# Designing a minibinder against a CENP-V/GFA domain protein

A tryptophan in a short helix near the target's C-terminus is the landmark of this site, its broad indole ring touching two helices of the starting binder. The target is a CENP-V/GFA domain-containing protein from Alphaproteobacteria, and the binder is an 86-residue minibinder. Every structure and binding effect described here is predicted, not measured.

Target sequence: MTATLTGGCQCGAVTYRAVAEPKGYACHCLDCQKQSSSAFGISLPMDATDLTVDGELGCYTKTADSGAQTDCYFCPSCGSRIYHEGKSRPGKVTIKAGTLDDTSALVLTGQVWTSRKQPWLDLDPDLPAWETQPTSPEEWELLWSGKGEE

Starting binder: GYTEGLSPEEIRVTNEFYEQVQKLMVEEVEIDDMMFIYEMFMEKGPEKALEELFNHPQLSGVMNKHRDKIMEHYRNYKKKMKEVRQ

This is the structural model for those sequences.
């Protein structure tokens, strides 16, 4: 159910512990591609009180087309993006799940923004997928719980 | 939350309104913020959610950009809710 996860940056200067299930969703949007330097990013949202970070972080504040701002935290020594916190949702954070120590335990609950997905990439065809985002409560619940129900 | 105690039809009408709002803004609003908006609709109900979102320090701009269309959908939502509750 709920576990203690650990992770950190590439160089080891930043480490964290998180009280969360190892469940995240893949996001193919262009920002997530830039954030991860990859075809997509994996997001693991949680309450900030469930995340404890050790080490010094840099911060890049991004402004979306909506005008809303997100603080994106990274290791200033090696550049690894660790987590972000939207100013619209203080106290809610999202870990970049590729920074987990044990990424093999990570379970994907779905994919979003597949309209931006690279054409040469195919994830598990049984994963729920949305061209942009979930559009109904049932779809949002599916993304958050996915196939990881008891 | 707001949807506790609602009939399946009332939940469906509420979801339809959320979907209409999302479609107006999905290209501008990141998924974390859309999730926040969804949570507000389902925990507080559309009326309270709109009051807070139109005045939200971070989201009021995008909400007000689409205010006329959002309010049109909200009036239809209220009308449909009255119909399903009869």
């Amino acid at each position: 159910m709920t576990a203690t996860l650990t992770g950190g940056c590439q160089c080891g200067a930043v480490t964290y512990r998180a009280v969360a299930e190892p469940k995240g969703y893949a996001c193919h949007c262009l920002d997530c591609q830039k954030q991860s330097s990859s075809a997509f990013g994996i997001s693991l949202p949680m309450d900030a009180t469930d995340l404890t970070v050790d080490g010094e972080l840099g911060c890049y504040t991004k402004t979306a087309d909506s005008g809303a701002q997100t603080d994106c935290y990274f290791c200033p020594s090696c550049g690894s993006r660790i987590y972000h916190e939207g100013k619209s949702r203080p106290g809610k954070v999202t870990i970049k799940a590729g920074t987990l120590d044990d990424t093999s335990a990570l379970v994907l609950t779905g994919q979003v923004w597949t309209s931006r997905k690279q054409p040469w990439l195919d994830l598990d065809p049984d994963l729920p997928a949305w061209e942009t985002q979930p559009t109904s409560p049932e779809e949002w619940e599916l993304l958050w719980s996915g196939k990881g129900e008891e | 939350g707001y949807t506790e105690g609602l009939s399946p039809e009332e939940i469906r009408v509420t979801n339809e309104f959320y979907e209409q709002v999302q479609k107006l803004m999905v290209e501008e609003v990141e998924i974390d913020d859309m999730m926040f908006i969804y949570e507000m609709f389902m925990e507080k109900g559309p009326e309270k959610a709109l009051e807070e979102l139109f005045n939200h320090p971070q989201l009021s701009g995008v909400m007000n950009k689409h205010r006329d269309k959002i309010m049109e959908h909200y009036r239809n939502y209220k009308k449909k809710m009255k119909e399903v509750r009869q």

That tryptophan is target W140, which forms a largely hydrophobic face with Y25, V112, P137 and W144. Binder I31, M34, M35 and Y38 lie against it, while the binder's first helix follows the target's T132–S136 loop. Next door, binder E30, D32 and D33 meet a polar patch made of target K62, H84, S88 and R89. Each mutant is built on, and compared with, the best design so far, which we call the template.

## The tryptophan face and its borders

For N15→Y + M35→Y, the prediction is improved binding relative to the starting design. Binder Y15 keeps the asparagine's contact with target P137 and extends to S136. Y35, like the methionine, rests on target W140 and W144, and binder I31 now reaches W144 too. The larger rings may cover this face well enough to offset the hydrogen bonds lost by binder Y18 and V29, though their separate effects are unknown. Both tyrosines enter the template.

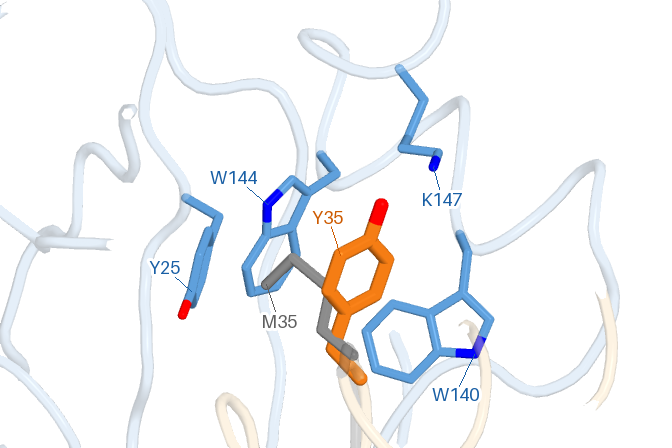
Binder M35→Y beside target Y25, W140 and W144, with the old side chain gray, the new one orange and target residues blue. The close-ups each come from a single predicted structure, whose polar contacts are dashed; the discussion ignores those that don't recur across predictions.

The predicted affinity of E19→L + E27→K + F36→Q comes out far behind the template's. L19 still sits on target T135, and Q36 keeps the contact with target R89 while adding hydrogen bonds to S88. K27, however, loses the glutamate's salt bridge to target R116 and only grazes W113. Reversing a charge beside an arginine is a plausible cost, although this mutant does not isolate it.

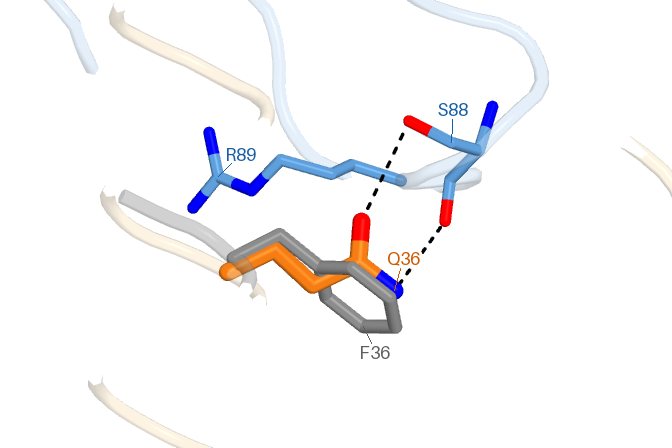
Binder F36→Q with target S88 and R89.

## The polar patch and the second helix

E30→R + E39→A yields a binder expected to grip about as firmly as the template, which stays in place. Binder E30 pairs with target K62 but also lies near the like-charged target D31. Arginine gives up both the attraction and the repulsion, and hydrogen-bonds to target T70 and H84, perhaps an even trade. Binder position 39 makes no lasting contact in either form.

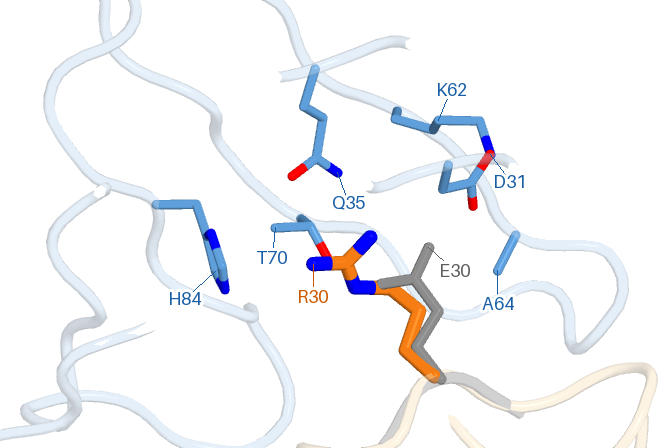
Binder E30→R among target D31, K62, T70 and H84.

With D32→H + L59→G, modelled binding is greatly weakened. The aspartate's hydrogen bonds to target H84 and T94 give way to histidine bonds to Y25 and T94, with further contacts at R89 and W144. Glycine removes the leucine's packing against target S88, and binder E28 loses its backbone hydrogen bond to target S66. The new contacts apparently cannot repay the loosening of that edge.

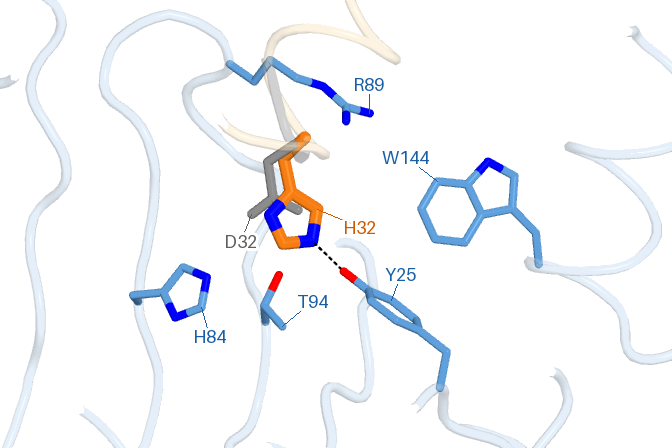
Binder D32→H with target Y25, H84, R89, T94 and W144.

The computed affinity of Y15→N + Q22→M + Y35→M comes out roughly even, and the template is kept. N15 lets go of target S136 and P137, while M35 holds both tryptophans and touches target R89. M22 exchanges a hydrogen bond to the target P134 backbone for packing against T135. This mutant is simply the starting binder with M22, so its matching the improved template suggests that this methionine helps in its own right.

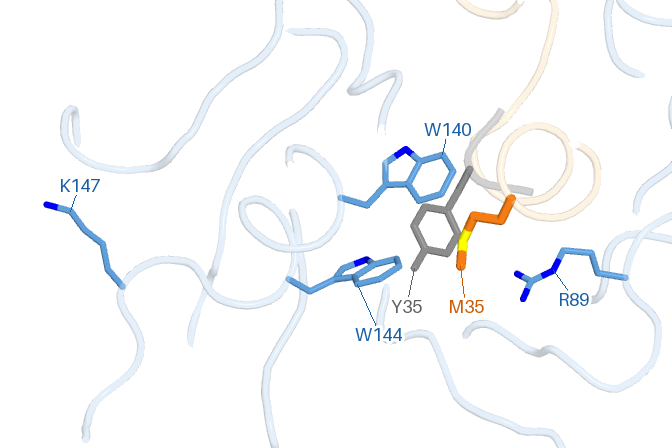
Binder Y35→M beside target R89, W140 and W144.

E28→D + D33→I + F36→W gives a binder predicted to hold far less firmly. The shorter D28 loses its contact with target D65 and the backbone hydrogen bond to S66. Isoleucine cannot replace the hydrogen bond from binder D33 to target S88, while W36 lies on target R89 as the phenylalanine does. The missing polar links seem the likeliest explanation.

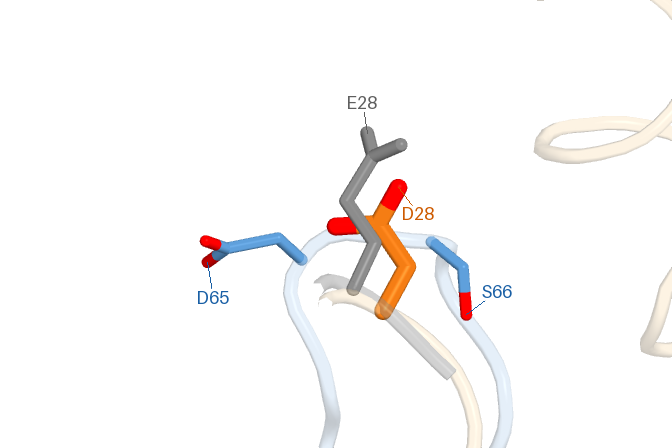
Binder E28→D next to target D65 and S66.

For I31→K + E39→Q, the prediction is much weaker binding. Binder I31 nestles among target Y25, V112, Q133, W140 and W144. Lysine keeps Y25 and Q133 and reaches target C27, but abandons the valine and both tryptophans. Since binder position 39 still has no stable partner, the probable cause is a charge placed where a hydrophobic side chain fits.

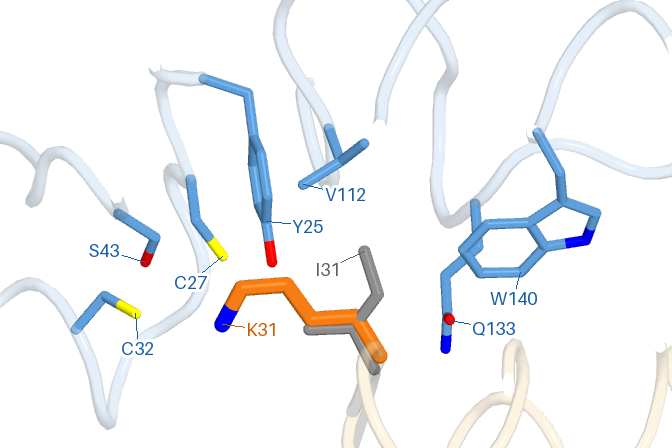
Binder I31→K among target Y25, C27, V112, Q133 and W140.

In predicted affinity, Y15→E + E30→D + L59→V falls far behind the template. E15 still touches target S136 and P137 but brings its negative charge near E138. D30 retains the salt bridge to target K62 but no longer reaches A64, and V59 loses the leucine's hold on target S88. Repulsion and shortened reach may both contribute.

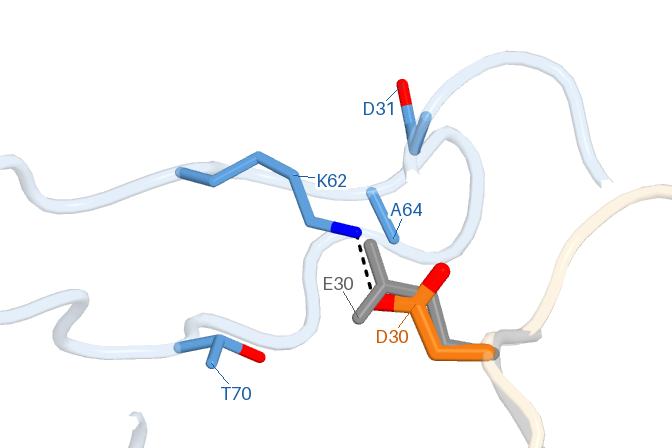
Binder E30→D with target D31, K62, A64 and T70.

## The hydrophobic centre

Y35→I + E39→N yields a binder expected to grip much less firmly. Isoleucine contacts target W140 and W144, as the tyrosine does, and N39, like the glutamate, finds no regular partner. Binder I31 slips off target W144 and binder Y18 off target T135, yet new polar contacts form elsewhere. A branched side chain may fit the indoles less well than tyrosine or flexible methionine, but the contacts do not fully explain so large a drop.

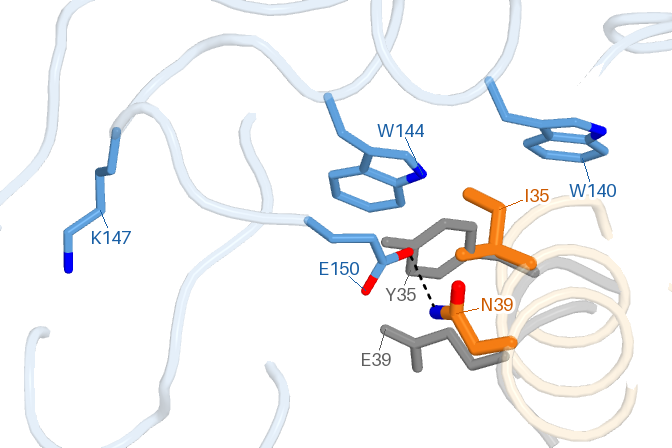
Binder Y35→I + E39→N with target W140, W144, K147 and E150.

With E19→S + I31→M, modelled binding improves. Serine keeps the glutamate's contact with target T135. M31 stays on target Y25, V112, Q133 and W140 but releases W144, which now hydrogen-bonds to binder Y35. Unlike lysine, methionine offers flexibility without charge, which may suit this pocket, although the serine could share the credit. Both substitutions join the template.

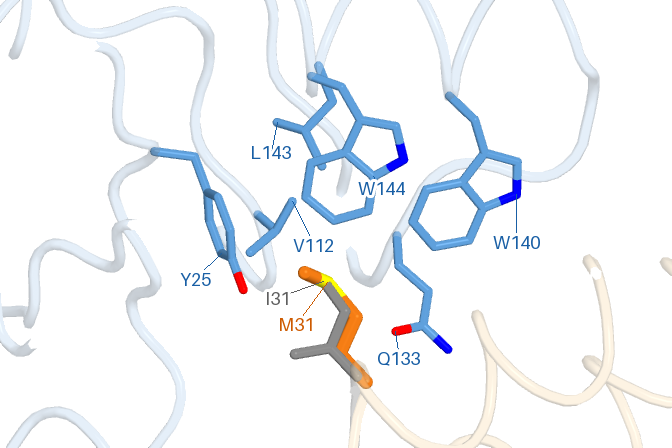
Binder I31→M among target Y25, V112, Q133, W140 and W144.

## Around the target's S88–R89 loop

The computed affinity of D33→Y + Q58→N comes out far behind the new template's. In the template, D33 hydrogen-bonds to target S88, and Q58 lies across target A68, K87 and S88 while bonding to the Q69 backbone. The mutant cannot be placed reliably on the target, so its contacts are unknown. Extra bulk at one position and less reach at the other might disrupt the fit, but that is conjecture.

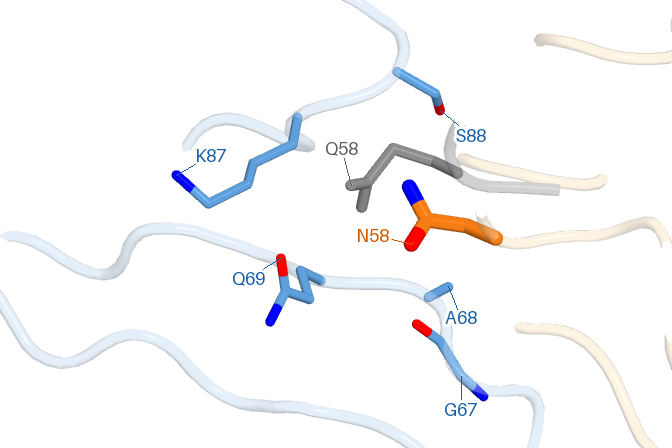
Binder Q58→N with target A68, Q69, K87 and S88.

D32→Y + H56→S produces a binder predicted to hold less firmly. Tyrosine lies against target P45, R89 and W144, but forfeits the aspartate's hydrogen bond to H84 and salt bridge to R89. S56 loses the histidine's contact with target S88, and the backbone link between binder E28 and target S66 disappears again. As with histidine at binder position 32, a ring seems a poor replacement for the small acid.

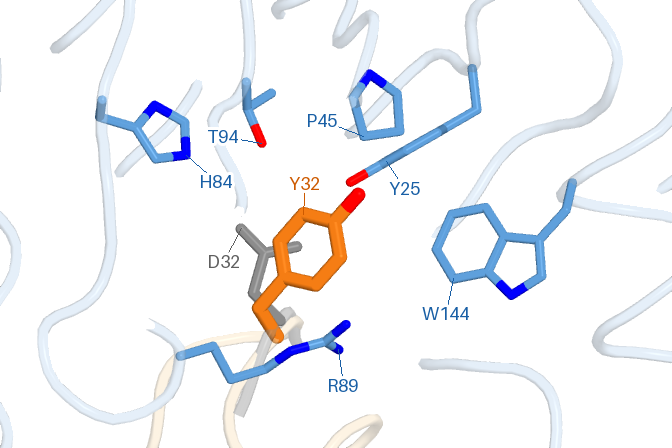
Binder D32→Y among target P45, H84, R89 and W144.

For E30→L + F36→H + Y38→L, predicted binding is sharply weakened. L30 spreads over target A64, A68, Q69 and T70 but cannot form the salt bridge to K62. Binder position 36 shifts from target R89 to S88, and position 38 leaves target W140 for S136 and P137. Binder D32 also loses its bond to target H84, so there are several possible causes.

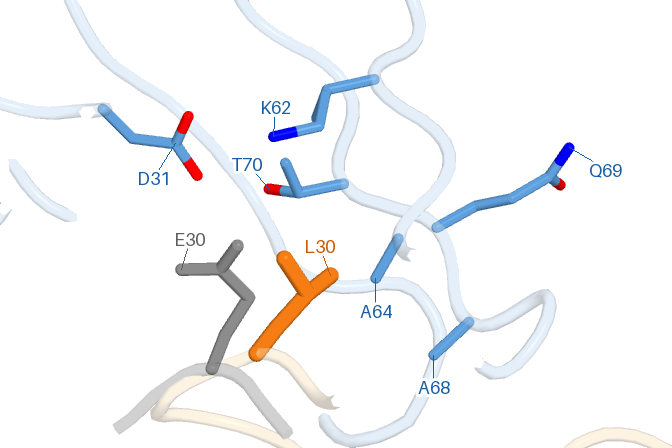
Binder E30→L with target K62, A64, A68, Q69 and T70.

## The two flanks of the interface

The modelled affinity of Y38→V + H56→Y trails the template's by a wide margin. Valine still touches target W140 and adds P137, while Y56 keeps the contact with target S88 and bonds to its backbone. These contacts alone hardly account for the loss. A small valine may cover the indole less well than a ring does, and binder Y35 also loses its hydrogen bond to target W144.

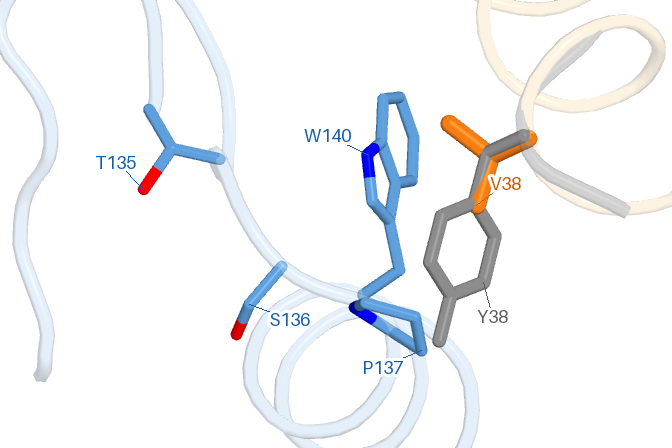
Binder Y38→V beside target T135, S136, P137 and W140.

Y38→S + H56→R yields a binder expected to grip far less firmly. Serine remains in touch with target W140, and arginine replaces the histidine's packing with a hydrogen bond to the target S88 backbone. Leucine, valine and serine at binder position 38 all accompany large losses, which points to a role for the tyrosine ring, though none is tested alone.

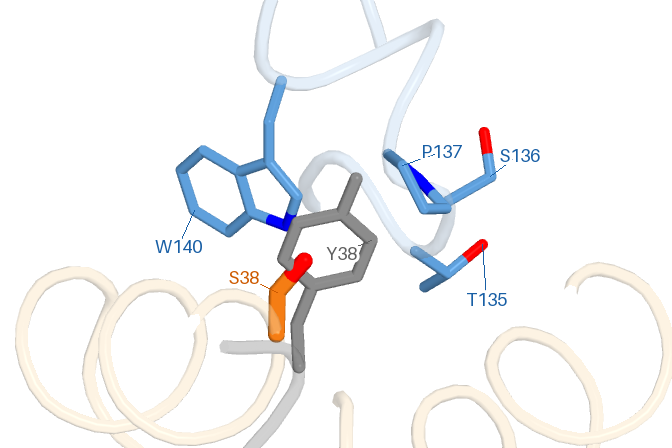
Binder Y38→S beside target T135, S136, P137 and W140.

With Q22→M + F36→Y + H56→N, the prediction is improved binding, and all three substitutions are kept. M22 trades the glutamine's contacts with target Q133 and P134 for packing against T135, and binder Y18 gains target S136 and P137. Y36 preserves an aromatic ring on target R89. N56 swaps packing for a hydrogen bond to the target S88 backbone, but tyrosine and arginine make that bond in losing mutants, so it is no guarantee. M22 has indirect support from its earlier appearance, though the gain here cannot be apportioned.

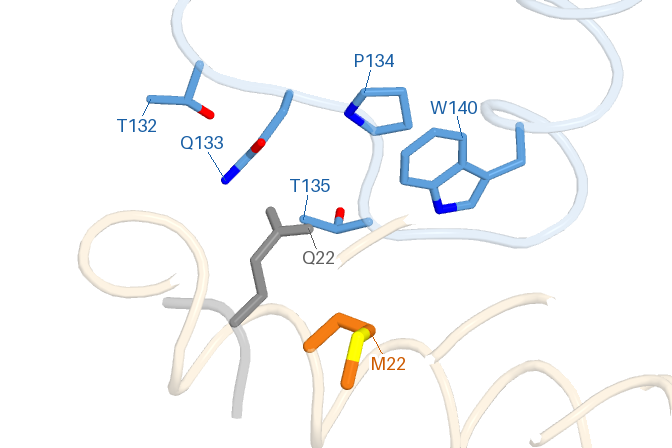
Binder Q22→M along target Q133, P134 and T135.

## The interface as a whole

This last mutant is the best design overall, with a confidently modelled interface and predicted binding far better than the starting binder's. It carries N15→Y + E19→S + Q22→M + I31→M + M35→Y + F36→Y + H56→N.

Final binder: GYTEGLSPEEIRVTYEFYSQVMKLMVEEVEMDDMYYIYEMFMEKGPEKALEELFNNPQLSGVMNKHRDKIMEHYRNYKKKMKEVRQ

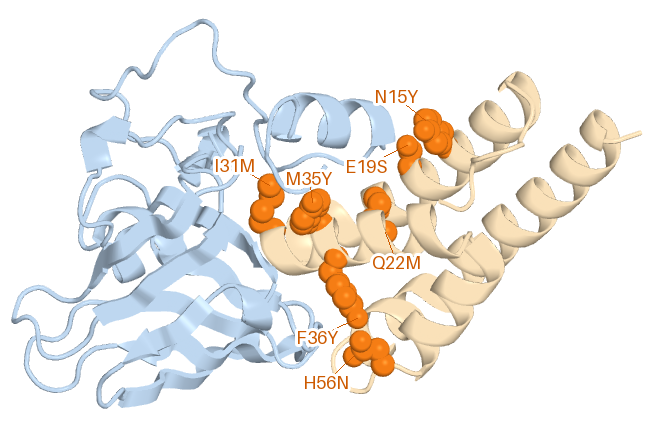
The final complex, with the target pale blue, the binder pale orange and side chains that differ from the start as orange spheres.

Because the substitutions come in groups, the preferences at single positions remain inferences. On the face around target W140, the predictions favor broad, uncharged coverage: methionine or isoleucine at binder position 31, surrounded by tyrosines at 15, 35 and 38. Binder Y18 and M34 also line this face but are never varied. Along target T135, they favor methionine at binder position 22 and accept serine at 19.

On the polar side, they favor aspartates at binder positions 32 and 33, facing target H84, S88 and R89, and phenylalanine or tyrosine at binder position 36 against that arginine. Binder position 30 accepts a long polar side chain of either charge, and 56 accommodates asparagine. The best predicted designs also retain binder E27, Q58 and L59, together with the backbone hydrogen bond from binder E28 to target S66.

The binder changes that the predictions argue against are a charge at 31, an acid at 15, a lysine at 27, isoleucine at 35, bulky replacements at 32 or 33, and smaller side chains at 28, 38, 58 or 59.